# Minibinder design against a Caballeronia DUF1488 domain-containing protein

Target, a DUF1488 domain-containing protein from Caballeronia: MNATNSVEPTIVGGGLAVAFELVAAGRVVKCTVSRESLQHYFWLQPDADDARVLKIFNDGRQRIVAVAERKARRLAATSIHLEAVDFQR

Starting minibinder: MSAREKREAEIERKAEEIFSKLKKENPGEDFEELAEIYKQNAIGMAEDNPDVEIDKIIGAFAEWYLELVEYLRENQ

Folding the sequences together gives this model.
């Protein structure tokens, strides 16, 4: 991963999602994961502030990236959005 | 030790116990590196969620690790 660039996760969608990037097959994939996914699968409290959301995202980052990579490969896409259903299996 | 420090020590102990076993069961430099990463993330998540049972969080990360290992073995 290119650690010197803008790869930090950010809050988007008015607080309803976290944007992040991953590299798959030499390509950057632009990703988002819904706040609802973090609540359902990563124990995020519904009233968490933005700093808390990002902290929980980083705690679960490896799982989130793995799910994102598989969805991006399945859809052959360079831009994907993760919802709670994507974390089932 | 404070209650917080006792819980943090218990998290680290349980995470080390489970992920050490997973490393032995899944040998290989890449798989062992992933196990260490998943262990550290599990520790962080458990510390960040003091109201959630430690075993529930560590167990979830262990399952996610094994799922990834299975995927990588099938898609090398």
């Amino acid at each position: 991963m290119n650690a010197t660039n803008s790869v930090e996760p950010t809050i988007v969608g008015g607080g309803l999602a976290v944007a992040f990037e991953l590299v798959a097959a030499g390509r950057v994939v632009k990703c988002t994961v819904s706040r609802e996914s973090l609540q359902h699968y990563f124990w995020l409290q519904p009233d968490a502030d933005d700093a808390r959301v990002l902290k929980i995202f980083n705690d679960g980052r490896q799982r989130i990236v793995a799910v994102a990579e598989r969805k991006a490969r399945r859809l052959a896409a360079t831009s994907i959005h993760l919802e709670a259903v994507d974390f089932q299996r | 030790m404070s209650a917080r420090e006792k819980r943090e020590a218990e998290i680290e102990r349980k995470a080390e116990e489970i992920f050490s076993k997973l490393k032995k069961e899944n040998p290989g430099e890449d798989f062992e590196e992933l196990a260490e990463i998943y262990k550290q993330n599990a520790i962080g998540m458990a510390e960040d969620n003091p109201d959630v049972e430690i075993d529930k969080i560590i167990g979830a990360f262990a399952e996610w690790y094994l799922e990834l290992v299975e995927y990588l073995r099938e898609n090398q």

All structures and binding outcomes described here were computed predictions, and none was measured.

## 1. Y38Q

Introducing Y38Q into helix 2 of the binder decreased its predicted affinity relative to the parent (the best design so far, here the starting one). Glutamine rested against target Q62 as tyrosine had, and binder F61 gained contact with target D59, but binder N49 lost its hydrogen bond to target R52. The broad aromatic ring may have seated the helix better than a flexible amide.

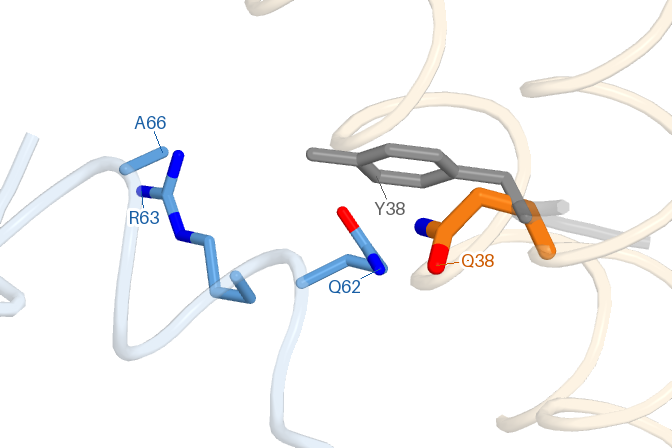
Y38Q near target Q62, R63 and A66, with the old side chain in gray, the new one in orange and target residues in blue. In every panel, a dashed line is a polar contact in that particular model; some don't hold up in repeat predictions, and the text doesn't count them.

## 2. Y38I/E67Y

The Y38I/E67Y candidate was predicted to be a far weaker binder than the parent and could not be placed reliably on the target. It gave up both the ring against target Q62 and the helix 3 carboxylate that had formed salt bridges with target R63 and R70. This candidate alone could not separate the two effects.

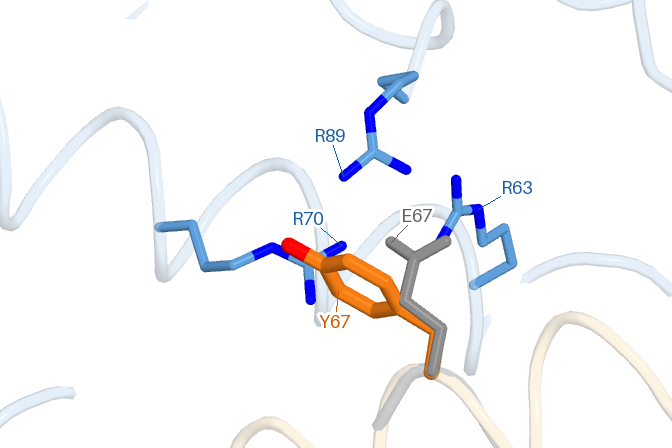
E67Y, overlaid on the parent's pose, with target R63, R70 and R89.

## 3. Y38T

Against the parent, Y38T likely lost on binding. Threonine hydrogen-bonded to target Q62 where tyrosine had lain against it, and neighboring binder I37 lost its own contact with Q62. As with glutamine, a smaller polar group seemed a poor substitute for the ring's surface.

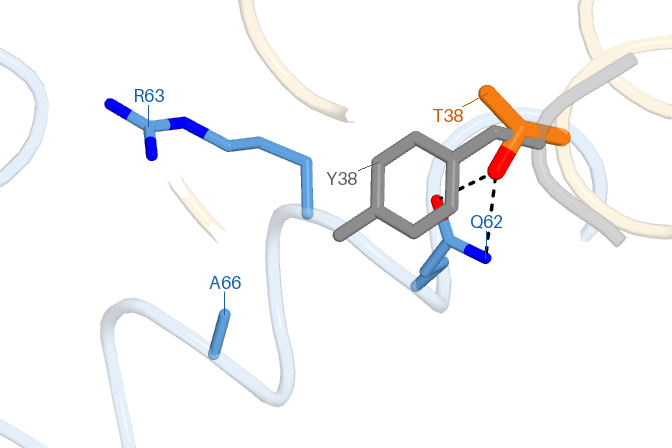
Y38T with target Q62, R63 and A66.

## 4. K56V

In the computational screen, K56V was predicted to weaken binding sharply. The lysine, in binder helix 3, had only grazed target W43, yet the valine candidate had no dependable bound structure. So slight a contact did not explain the loss, although valine's β-branched side chain is generally unfavorable in a helix.

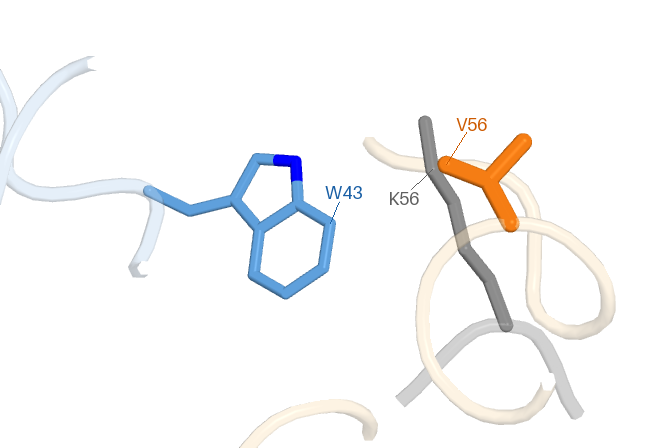
K56V beside target W43.

## 5. K56I

K56I bound much less well than the parent in the model, and its position on the target was again uncertain. Isoleucine is larger than valine but also hydrophobic and β-branched. Despite the nearby ring of target W43, binder position 56 appeared to suit a flexible, polar side chain better.

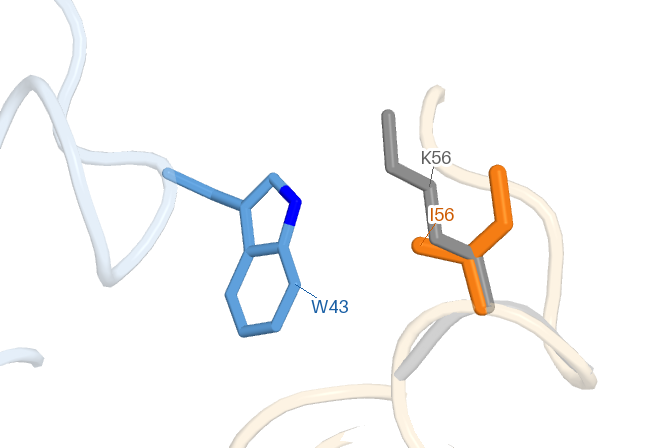
K56I, overlaid on the parent's pose, beside target W43.

## 6. N75D

Introducing N75D near the end of binder helix 3 greatly decreased predicted affinity. Asparagine had been at the edge of contact with target R73, and aspartate formed a salt bridge with it. The contacts did not account for the outcome, which showed that a new charge pair need not improve a design.

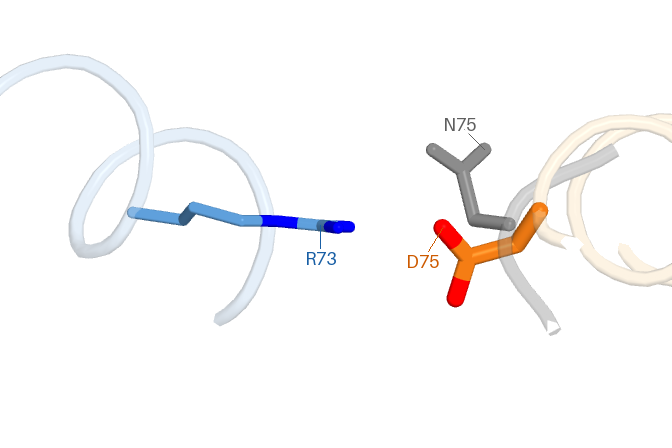
N75D beside target R73.

## 7. K56W/F61W

The K56W/F61W candidate was modelled as far weaker than the parent, with no trustworthy binding mode. Both original helix 3 residues had lightly brushed target W43, and F61 had also been near target D59 and G60. The bulky indoles may have crowded this region, but neither mutation could be singled out.

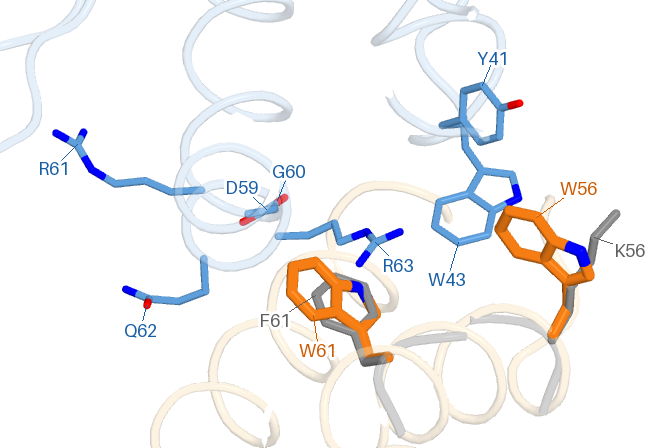
K56W/F61W, overlaid on the parent's pose, with target Y41, W43 and D59 through R63.

## 8. N41E

Against the parent, N41E likely won on binding. Asparagine, in binder helix 2, had simply leaned on target D59. Glutamate kept that contact, reached target Q62 and hydrogen-bonded to the backbone of target R61 and Q62. Its extra length probably brought the carboxylate within reach of backbone NH groups, outweighing any repulsion from D59. This candidate became the parent.

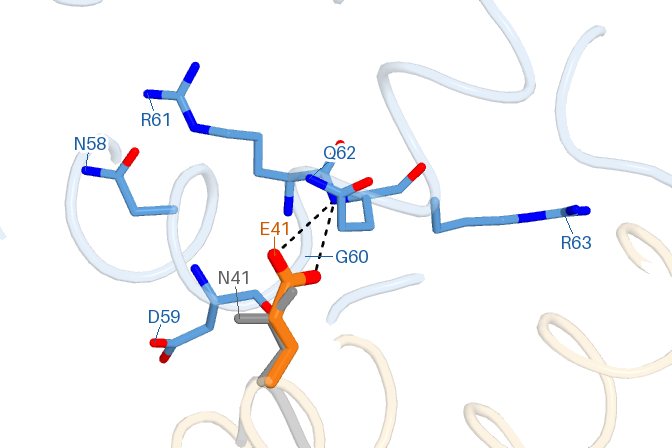
N41E with target N58 through R63.

## 9. F61W

F61W, on the N41E parent, was predicted to weaken binding. Tryptophan pressed against target F42 and W43, a patch where phenylalanine had made only marginal contact, but binder A60 and W64 both lost W43. Binder Y38 also shifted from target Q62 to R63, while binder E41 gained contact with target G60 and a hydrogen bond to the R63 backbone. The larger ring apparently made its contacts at its neighbors' expense.

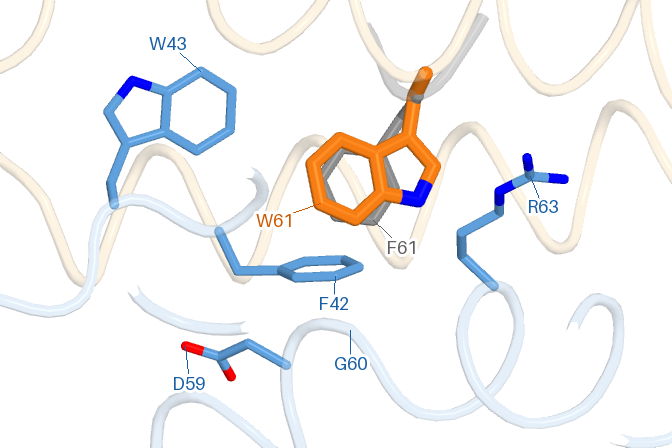
F61W with target F42, W43, D59, G60 and R63.

## 10. E67R

The complex was expected to form far less readily with E67R, and no convincing arrangement emerged. In the parent, binder E67 had formed salt bridges with target R63, R70 and R89. Arginine removed the acid and put a positive charge in that basic cluster, where it was probably repelled.

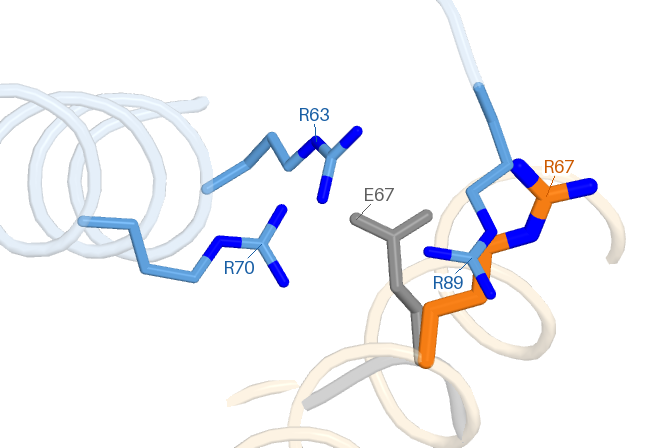
E67R, overlaid on the parent's pose, with target R63, R70 and R89.

## 11. E67Y

Introducing E67Y alone greatly decreased predicted affinity and left the binder's placement unresolved. Neutral tyrosine could not replace the salt bridges to target R63, R70 and R89, so avoiding a positive charge was evidently not enough. This mutation could also have accounted for the result of candidate 2.

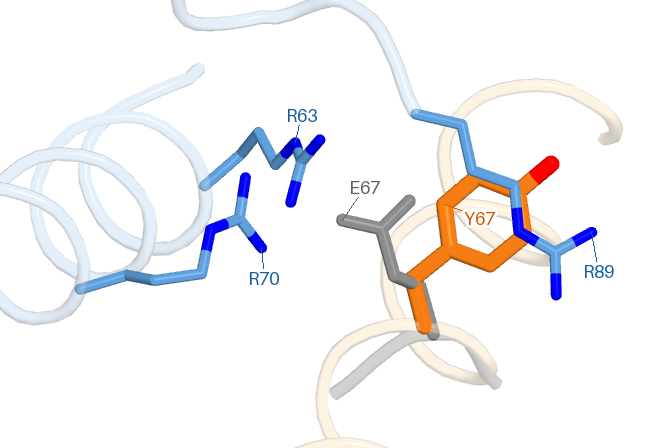
E67Y with target R63, R70 and R89.

## 12. E67D

The E67D candidate was predicted to be a stronger binder than the parent. Aspartate kept the salt bridges to target R63 and R70, lost contact with R89 and added a backbone hydrogen bond to R70. Negative charge seemed to be the requirement here, and the shorter acid may have allowed a closer fit. E67D was carried forward with N41E.

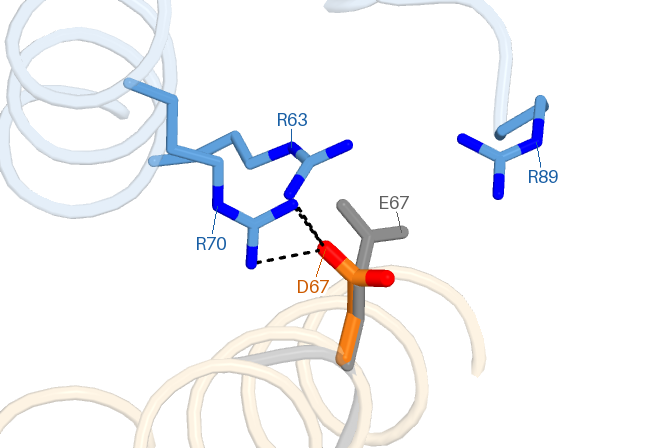
E67D with target R63, R70 and R89.

## 13. K56E/L68D

Against the parent, K56E/L68D likely won on binding. Binder E56 hydrogen-bonded to target W43, presumably at the indole NH, where lysine had hardly made contact. Binder D68 formed a salt bridge with target R70, whereas leucine had only skimmed A66 and R70. Binder L34, Y38 and F61 also gained contacts with target Q62, R63 and W43, respectively.

Both acids found suitable partners, so the gain could not be assigned to either. Both were kept in the new parent.

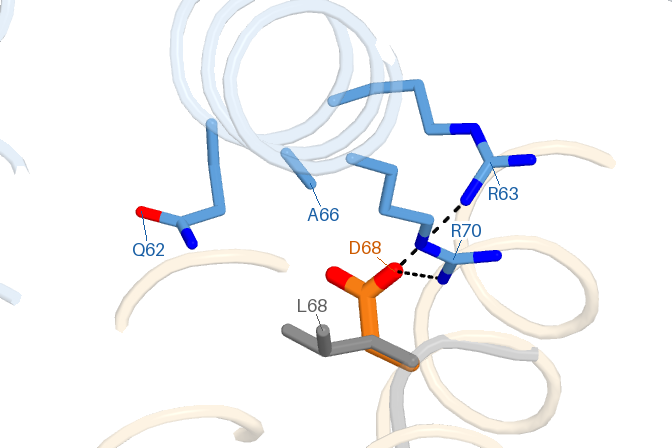
L68D with target Q62, R63, A66 and R70.

## 14. G44Y

G44Y was predicted to leave binding about unchanged, and the parent was retained. Like the glycine it replaced in binder helix 2, tyrosine only just reached target D59. There seemed to be room for the ring but little for it to engage.

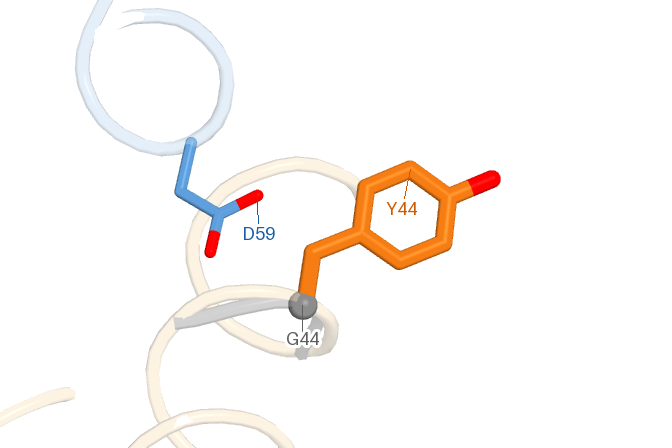
G44Y beside target D59.

## 15. E56R/I57L

E56R/I57L bound about as well as the parent in the model and was not kept. Arginine gave up the hydrogen bond to target W43, leucine lay against W43 as isoleucine had, and binder N49 lost a hydrogen bond to target Q45. Unless leucine masked a loss, position 56 tolerated either charge, and its hydrogen bond was dispensable.

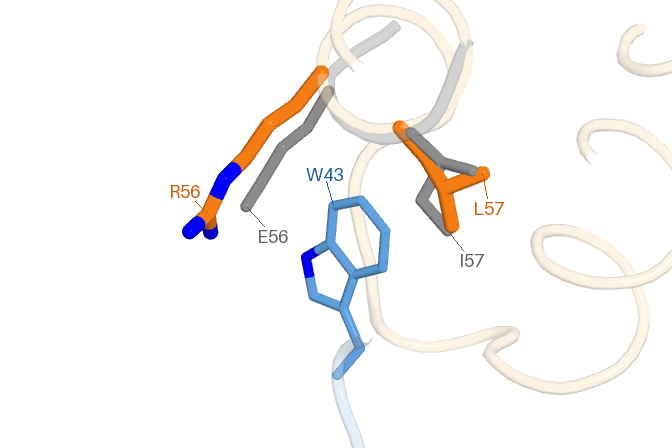
E56R/I57L beside target W43.

## 16. I57T

Introducing I57T left predicted affinity essentially unchanged, so the parent stayed. Threonine maintained the contact with target W43, while the bond from binder N49 to target Q45 was again lost. Position 57 apparently did not need a large hydrophobic side chain.

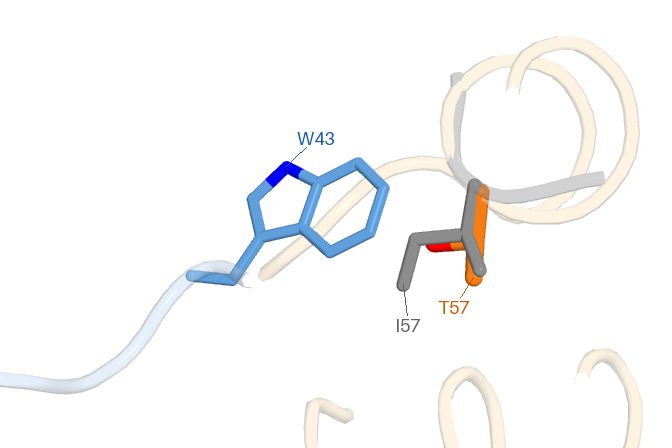
I57T beside target W43.

## 17. N49D/D68V

The N49D/D68V candidate was computed to be far weaker than the parent, and its bound orientation was in doubt. N49, in the binder loop between helices 2 and 3, had hydrogen-bonded to target Q45 and R52, and aspartate lacks its side-chain donor. Valine removed the salt bridge from binder D68 to target R70 and put a β-branched residue in the helix. Either mutation, or both, could have been responsible.

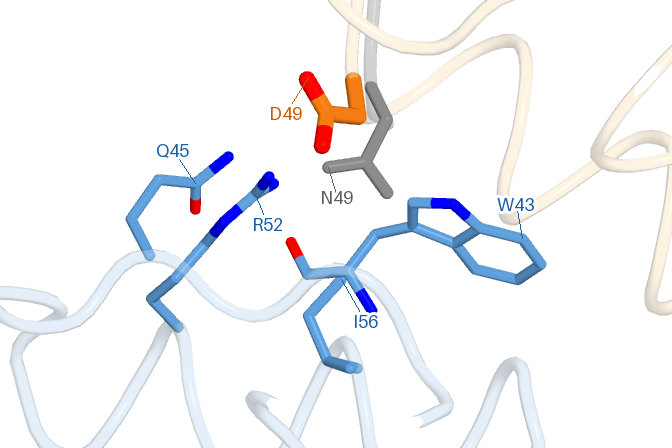
N49D, overlaid on the parent's pose, with target W43, Q45, R52 and I56.

## 18. D48S

Against the parent, D48S likely tied on binding and was not adopted. Aspartate, at the end of binder helix 2, had formed a salt bridge with target K55 but sat close to the like-charged target D59. Serine hydrogen-bonded to both and preserved the backbone hydrogen bond to target R52. Elsewhere, binder E41 and Y71 lost hydrogen bonds to the target R61 backbone and R73, respectively. The relief from repulsion may have roughly offset the losses.

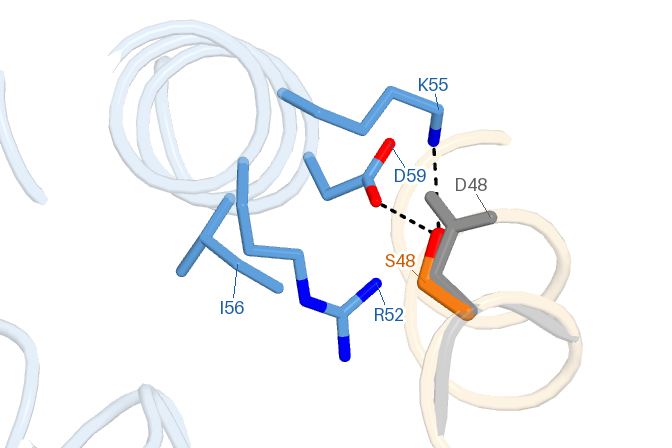
D48S with target R52, K55, I56 and D59.

## 19. M45I/Y71Q

M45I/Y71Q was predicted to weaken binding greatly and was dropped. In binder helix 2, methionine had nestled among target F42, W43, I56 and D59, and the shorter isoleucine no longer reached F42. In helix 3, glutamine stayed against target R70 but lacked tyrosine's hydrogen bond to R73.

Binder E56 gained packing with target W43 while binder F61 lost it, and binder E41 and N49 lost hydrogen bonds to the target R61 backbone and R52, respectively. These scattered changes suggested a poorer overall fit that could not be traced to one mutation.

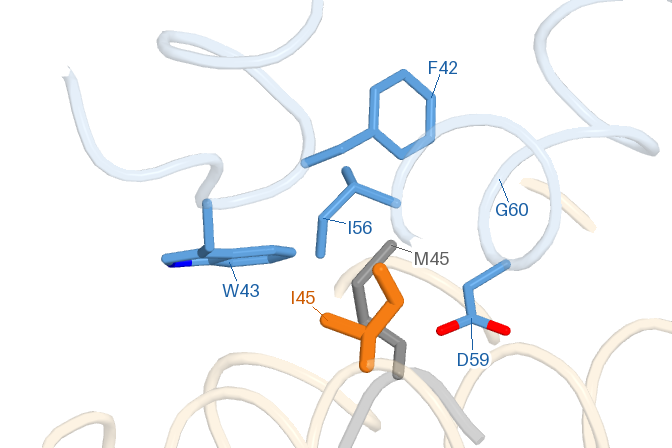
M45I with target F42, W43, I56, D59 and G60.

## The final design

The best design was candidate 13, carrying N41E/K56E/E67D/L68D. It was predicted to bind far better than the starting design, with a confidently modelled interface.

Final sequence: MSAREKREAEIERKAEEIFSKLKKENPGEDFEELAEIYKQEAIGMAEDNPDVEIDEIIGAFAEWYLDDVEYLRENQ

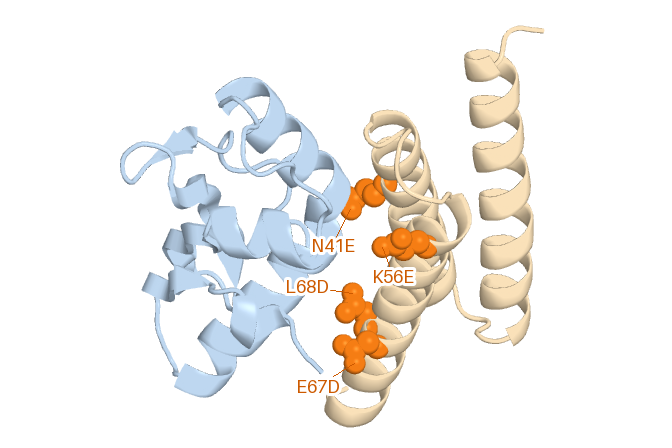
The final complex, with the target in pale blue, the binder in pale orange and side chains that differ from the start as orange spheres.

## What the predictions favored against this target

The predictions favored acids facing the target's arginine cluster. Binder position 67 needed a negative charge for target R63 and R70, with aspartate preferred to glutamate and both arginine and tyrosine strongly disfavored. D68 paired with R70 too, though it was never tested alone. In helix 2, they favored glutamate at binder position 41, reaching the backbone of target R61 and Q62, and tyrosine over smaller polar residues at position 38.

Target F42 and W43 formed the hydrophobic center, covered by binder M45 and W64, with V52, I57, A60 and F61 around W43. The best model also retained binder N49 and Y71 as hydrogen-bonding partners at the edges. Binder positions 44, 48 and 57 tolerated the substitutions tried.

The models argued against tryptophan at binder position 61, aspartate at 75 and hydrophobic residues at 56, where long, charged side chains did better. An added contact was no guarantee of better predicted binding, particularly when neighboring residues lost theirs.